# A nanobody against a Cytobacillus transglycosylase

The target was a transglycosylase from Cytobacillus, possibly a single domain of it.

Target sequence: MAFNFVVCKGCKGKFRNKNTHKPFVGYYNREPVYKHFYSCPSCNYEHVIRLYHPTTNKWYDEVMCLDLSLCMHQYNIVEYQKTLIDYEIAIEELNKANNKIKRKLGLE

Starting nanobody, numbered sequentially along the chain: EVQLVESGGGLVQAGGSLRLSCVASGIIIDGTPLAWYRQPPGNERDWVATIVSRRTLYADSVKGRFTVSRDNAKNTLYLQMNSLEPEDTATYYCWDYFLLIWGQGTLVTVSS

Predicted structure:
Amino acid sequence: MAFNFVVCKGCKGKFRNKNTHKPFVGYYNREPVYKHFYSCPSCNYEHVIRLYHPTTNKWYDEVMCLDLSLCMHQYNIVEYQKTLIDYEIAIEELNKANNKIKRKLGLE
Amino acid sequence: EVQLVESGGGLVQAGGSLRLSCVASGIIIDGTPLAWYRQPPGNERDWVATIVSRRTLYADSVKGRFTVSRDNAKNTLYLQMNSLEPEDTATYYCWDYFLLIWGQGTLVTVSS
Repeated sequence: MAFNFVVCKGCKGKFRNKNTHKPFVGYYNREPVYKHFYSCPSCNYEHVIRLYHPTTNKWYDEVMCLDLSLCMHQYNIVEYQKTLIDYEIAIEELNKANNKIKRKLGLE
Repeated sequence: EVQLVESGGGLVQAGGSLRLSCVASGIIIDGTPLAWYRQPPGNERDWVATIVSRRTLYADSVKGRFTVSRDNAKNTLYLQMNSLEPEDTATYYCWDYFLLIWGQGTLVTVSS
């Protein structure tokens, strides 16, 4: 059963229904950028899931695959620690890619 | 309303095949990381397969027998299950990594 509640960062209300939107928000390095988000039904606070762009897509895919690998290695300390290092690097690179696009397009 | 709804489960003999479907509503699945999990009777929910963009990943226990795919036009995630074994008996769930939601599940029973 799907029982996930979201606590809104804007109004602190709880809700379940997360209709998502993926509008075009501009270009970065001549490639389109899309913002994927859902809104709080009470206060309209936008909860951004991700930005889509070739530079962020690469690192988002890497982060997702490394997160799964951490679970697969949870009983192998050497592999877990190695994977964790790669995961943290991928997170940092994703954040850098997101921030470059946000600054260029004036996004929050 | 945002939902994931699984179907296609049933009773099948060992060695048989089934195709499970997970239809999404209120969500655009194109580019969304999605997974199949399963919960054997009396056991914890186990990861089966994940699709991330064009990459697919499988648990060792199903690799070579199961194939995850999606149809963006139908907003549907699929799990093709071949060479089924009694150990594959479980309720199968789809999972959306972005919204952190589960479907309601579809029961697969594999008889010997």

All structures here were modelled, and every effect came from comparing predicted interfaces rather than from measurement.

## The CDR loops and their footholds

The first variant was L57T/L100Y. In the nanobody's CDR2, L57 rested against the target's helical residue L68, while in CDR3 the backbone of L100 hydrogen-bonded to target N4. The pair was predicted to bind far worse than the starting design, which remained the incumbent, the best design so far. The model could not place the variant reliably, so there were no new contacts to read. Threonine may have offered L68 too little nonpolar surface, or tyrosine may have crowded the backbone bond.

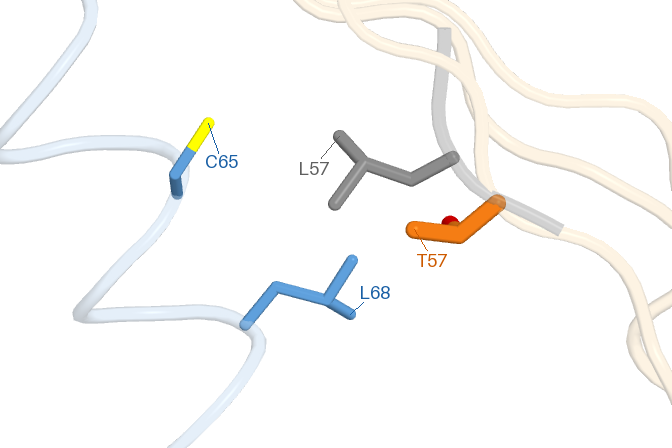
L57T is shown near target C65 and L68, with the old side chain in gray, the new one in orange and target residues in blue. Each close-up shows one of several predicted models, with close polar atoms joined by dashes; the description keeps to bonds found in a majority of the models.

Next came D30Y/I101V. D30, in CDR1, only grazed target K22 and Y52, and I101, in CDR3, lay against target N4. Predicted binding was worse, and both mutations were dropped. With the docking uncertain, the cost could have come from a large ring at the rim or from a shorter side chain beside N4.

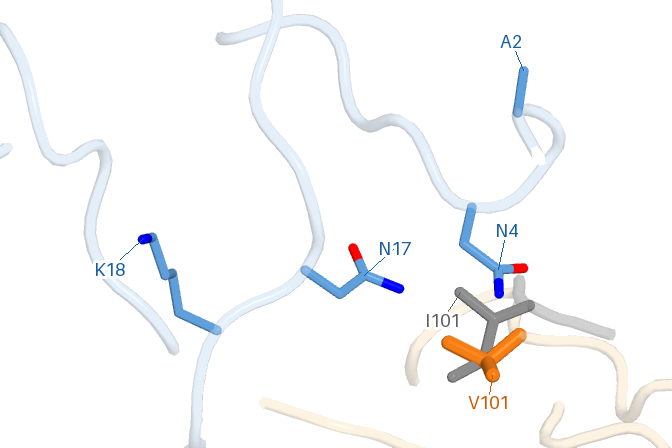
I101V is shown with target A2, N4, N17 and K18.

R55F/F98V/L99D touched both CDR2 and CDR3. R55 lay along target C65, and F98 nestled among target H36, I49, R50 and Y60. L99 contacted target K18, T20 and Y38, with a backbone hydrogen bond to K18. This variant was predicted to bind far worse, and no dependable complex emerged. Losing a ring and putting a charge where leucine had been were both plausible causes, though R55F could have contributed.

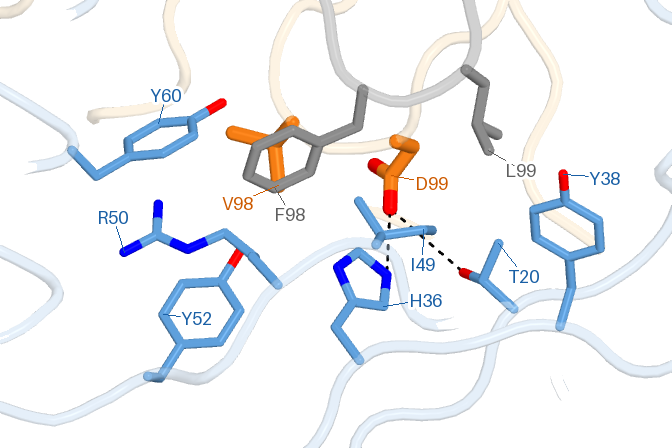
F98V and L99D are shown with target T20, H36, Y38, I49, R50, Y52 and Y60.

D30S/G31N stayed within CDR1, where D30 brushed target K22 and Y52, and G31 brushed target R50 and Y52. Predicted binding was about the same, so the incumbent stayed. S30 held no lasting contact, while N31 settled against target Y52 and made a backbone hydrogen bond with it. Elsewhere, the nanobody's W102 gained a backbone bond to target N4, and its F98 lost touch with target Y60. The gains and losses may have cancelled.

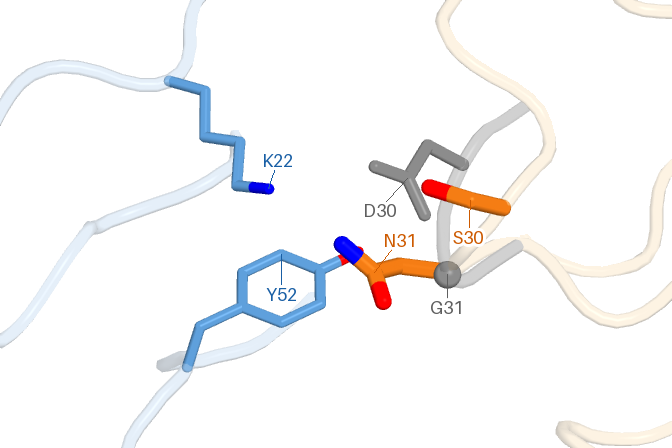
G31N and D30S are shown with target K22 and Y52.

## CDR3 along the target's loops, CDR2 along its helix

L99D/L100E/I101L rewrote a stretch of CDR3. L99 had sat against target K18, T20 and Y38, while L100 and I101 held target N4 through backbone and side chain, respectively. The prediction was for far worse binding, with no trustworthy placement. Carboxylates are costly to remove from water, and the nearby target K18 evidently did not rescue them. L99D had now appeared in two heavy losses, although never alone.

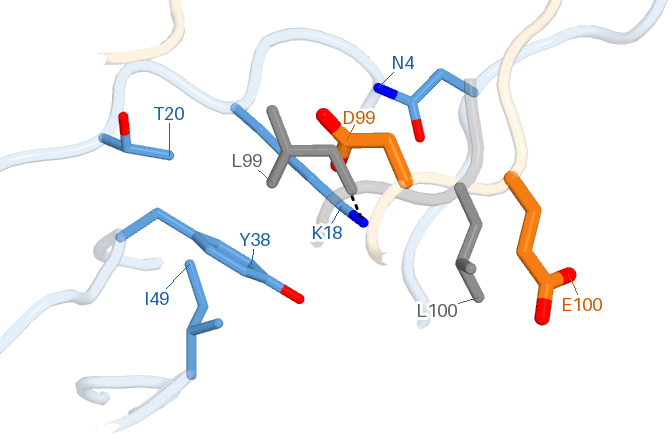
L99D and L100E are shown with target N4, K18, T20, Y38 and I49.

In R55E/L57Y, the mutations fell on the CDR2 residues that covered target C65 and L68. The variant was expected to bind worse and was set aside. Its position on the target was unresolved, but one possibility was repulsion between the new glutamate and the target's acidic E62. The tyrosine's share could not be separated out.

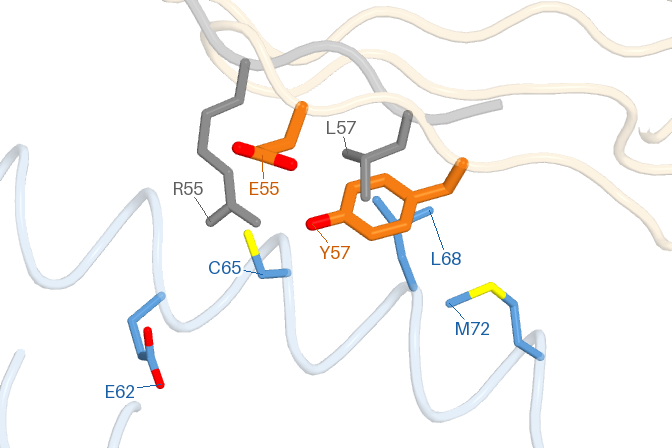
L57Y and R55E are shown with target E62, C65, L68 and M72.

Y58H/L99I paired a CDR2 residue that had no persistent contact with the CDR3 leucine beside target K18, T20 and Y38. It was predicted to bind far better and became the incumbent. H58 only skimmed target M72. I99 lay against target N17, N19 and T20, and its backbone hydrogen bond now went to N17 instead of K18. The nanobody's W102 gained a backbone bond to target N4, while its V2 left target N19.

Isoleucine branches close to the backbone and favors an extended chain, which may have suited this target loop. The contacts pointed toward L99I, but neither mutation was tested separately.

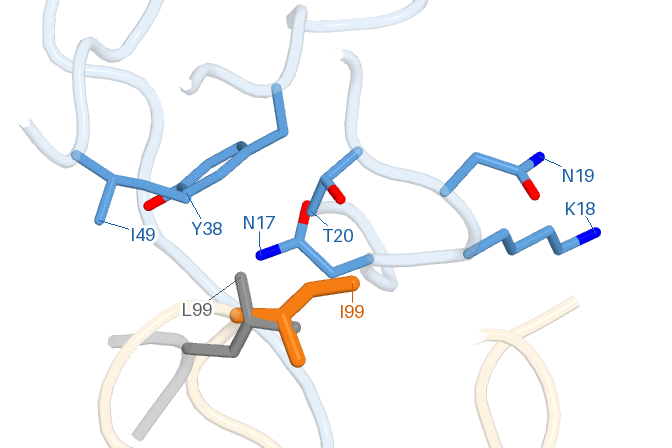
L99I is shown with target N17, K18, N19, T20, Y38 and I49.

## The strand and helix faces

V52R/F98W enlarged two nanobody side chains. V52 sat against D61, M64 and C65 on the target helix, and F98 against target H36, I49, R50 and Y60. Modelled binding was far worse than the incumbent's, and the variant found no settled position. Arginine might have paired with D61 in principle, but either it or the tryptophan was probably too large for the space.

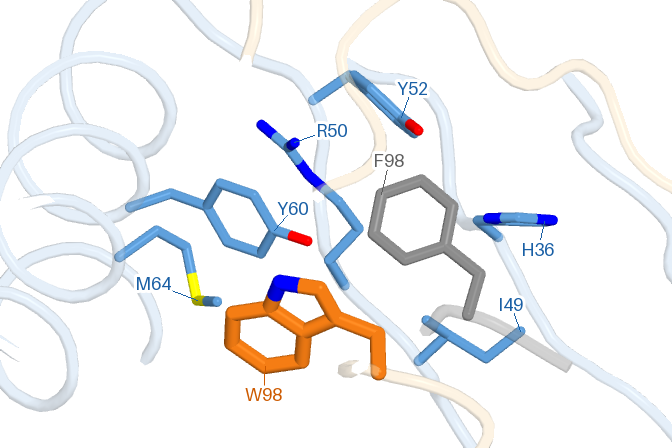
F98W is shown with target H36, I49, R50, Y52, Y60 and M64.

S53G/F98Y changed the CDR2 serine that hydrogen-bonded to target D61, along with that same CDR3 phenylalanine. This pair was predicted to bind better and was carried forward. G53 gave up the hydrogen bond and kept only a faint contact with D61. Y98 lay against target I49 and R50, no longer H36 and Y60, and formed a hydrogen bond with R50. The nanobody's V2 also rested against target K18. Keeping a ring while adding a polar partner for R50 may have been the benefit, although glycine could also have relaxed CDR2.

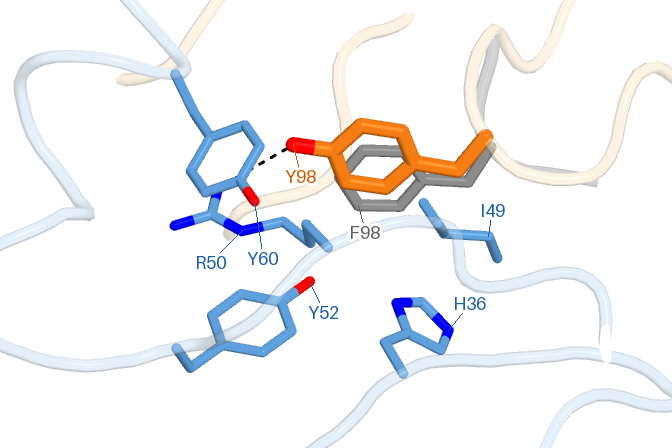
F98Y is shown with target H36, I49, R50, Y52 and Y60.

Y97I/Y98L replaced neighboring CDR3 tyrosines: Y97, which covered target M64, and Y98, which engaged target I49 and R50. Far worse binding was predicted, and the incumbent stood. The model gave no reliable arrangement. Both replacements were hydrophobic, suggesting that the flat rings or the bond to R50 supplied something that nonpolar bulk alone could not.

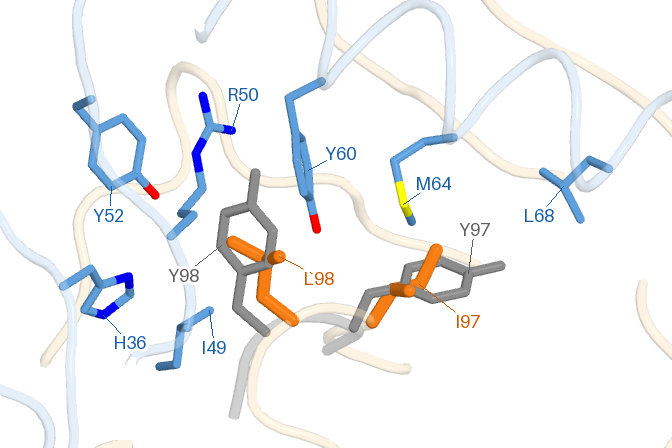
Y98L and Y97I are shown with target H36, I49, R50, Y52, Y60, M64 and L68.

G53D/I101P altered two lightly engaged residues, G53 near target D61 and I101 near target N4 and N17. The variant was predicted to bind far worse and could not be docked with any certainty. Aspartate would have brought like charges together at D61. Proline, which restricts the backbone and lacks an amide hydrogen, may have disturbed the stretch that bonded to N4 and N17.

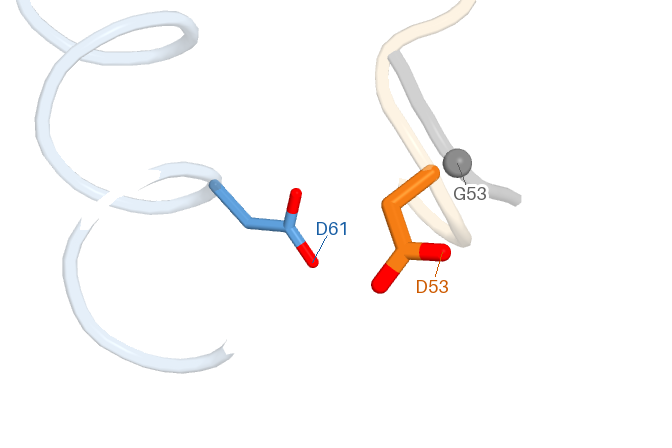
G53D is shown with target D61.

The following variant was I28T/V52I/L57F. In CDR1, I28 made no sustained contact. In CDR2, V52 met target D61, M64 and C65, and L57 met target C65 and L68. Predicted binding was better, making this the new incumbent. T28 stayed clear of the target, I52 kept valine's partners, and F57 extended its reach to target M72. Modestly larger nonpolar side chains probably covered the helix more completely, though the individual contributions were not resolved.

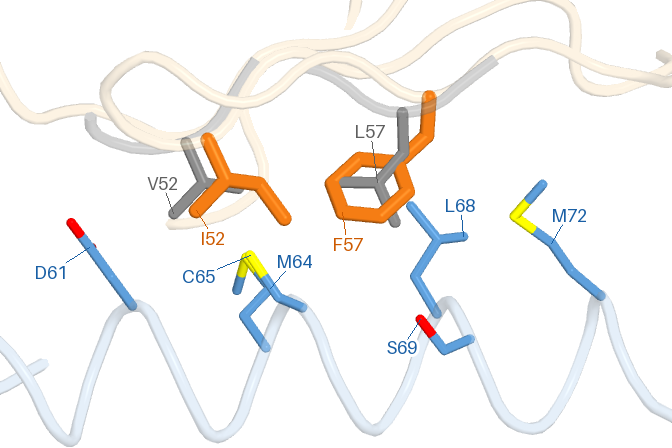
V52I and L57F are shown with target D61, M64, C65, L68, S69 and M72.

## CDR1 and the surface around target M64

G31N/T32E/Y97G combined two CDR1 positions that made no regular contact with the CDR3 tyrosine lying on target M64. It was predicted to bind worse and was not kept. N31 leaned on target Y52, and E32 lightly touched target H36 and Y52. G97 lost M64, which the nanobody's Y98 now contacted instead. That replacement apparently did not make up for the missing ring.

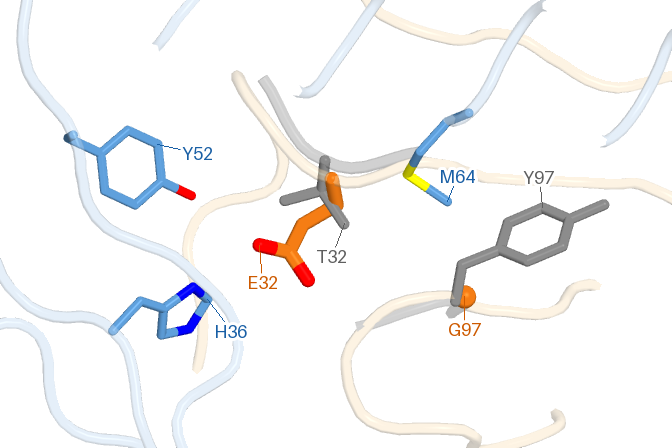
Y97G and T32E are shown with target H36, Y52 and M64.

G31N/T32E changed the same unengaged CDR1 residues while leaving Y97 in place. Its predicted binding was essentially level with that of the incumbent, which was retained. N31 and E32 made the same contacts as in the previous variant, so the comparison assigned that variant's loss to Y97G. It also suggested that extra contact with target Y52 was worth little.

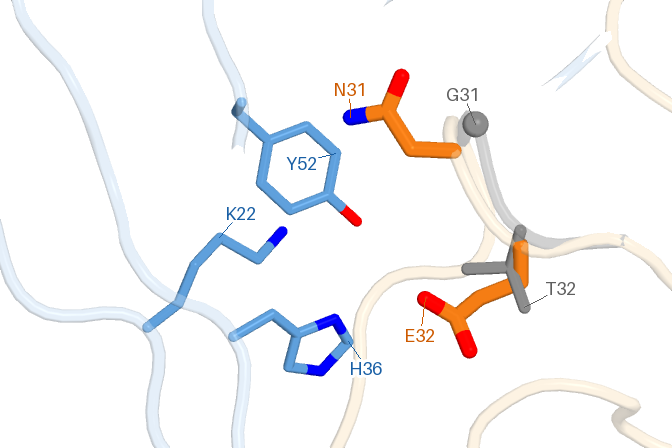
G31N and T32E are shown with target K22, H36 and Y52.

T32E/P33A/Y97G involved the unengaged T32 and two nanobody residues flanking target M64, P33 and Y97. The model predicted far worse binding. E32 hydrogen-bonded to target Y52, A33 still touched M64, and G97 hardly reached it. The nanobody's Y98 moved against target Y60 and bonded to the backbone of Y60 and D61, giving up target I49 and its bond to R50. I99 also lost target T20. Trimming both residues around M64 probably let CDR3 slip, and the new hydrogen bonds did not compensate.

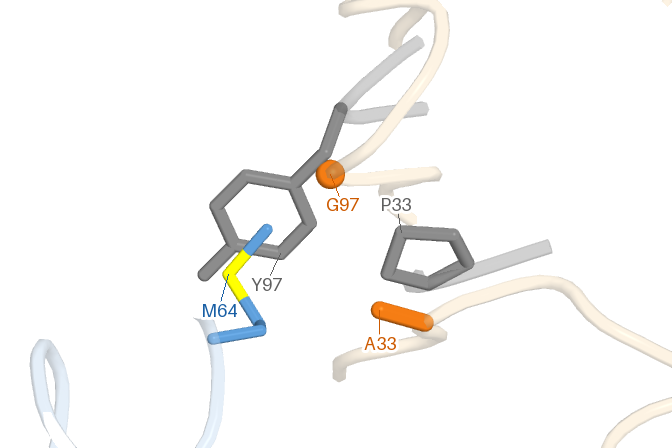
P33A and Y97G are shown with target M64.

P33G/F57E/Y98L reached into every CDR. P33 touched target M64, F57 spanned target C65, L68 and M72, and Y98 held target I49 and R50. This variant too was expected to bind far worse, and it was discarded.

The nanobody shifted on the target. G33 scarcely met M64, E57 kept L68 and M72 but lost C65, and L98 kept I49 and R50 without the hydrogen bond. The nanobody's E1 and V2 left target K18, with E1 forming a salt bridge to target R16 and V2 moving to target N17 and N19. A looser CDR1, a charge on a nonpolar helix face and a missing ring could each have contributed.

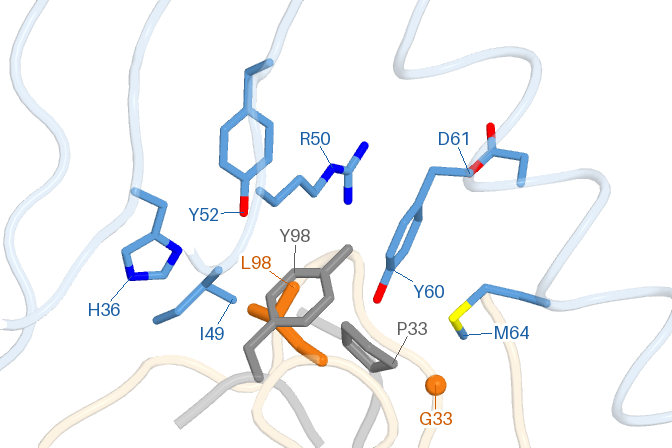
Y98L and P33G are shown with target H36, I49, R50, Y52, Y60, D61 and M64.

## What the target wants from a binder

The best design carried I28T/V52I/S53G/L57F/Y58H/F98Y/L99I. It had a confidently modelled interface and was predicted to bind far better than the start.

Final nanobody: EVQLVESGGGLVQAGGSLRLSCVASGITIDGTPLAWYRQPPGNERDWVATIIGRRTFHADSVKGRFTVSRDNAKNTLYLQMNSLEPEDTATYYCWDYYILIWGQGTLVTVSS

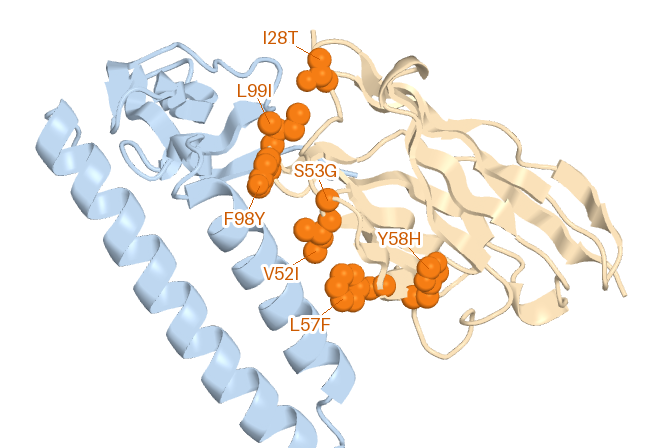
The whole final complex is shown with the target in pale blue, the nanobody in pale orange and the side chains that differ from the start as orange spheres.

Along the target's helical face of M64, C65, L68 and M72, the predictions favored a close nonpolar cover. The nanobody supplied P33, I52, F57 and Y97, supported by W47 and T50. The ring at 97 had the most direct evidence, since replacing it with glycine weakened predicted binding. At the acidic edge, the nanobody's R55 formed a salt bridge with target E62.

Against target I49 and R50, the predictions favored a single aromatic ring at nanobody position 98, with tyrosine adding a hydrogen bond. Beside the target's loops, they favored a branched nonpolar residue at 99 and preserved backbone bonds: nanobody I99 to target N17, W102 to target N4, and V2 to target K18.

The changes to avoid, mostly inferred from combined mutations, were acidic residues at nanobody positions 53, 55, 57, 99 and 100, arginine at 52, tryptophan or aliphatic residues at 98, proline at 101, and smaller side chains around target M64. Extra contacts at the CDR1 rim brought no predicted gain; the predictions favored a snug fit on the helix with CDR3 held in place.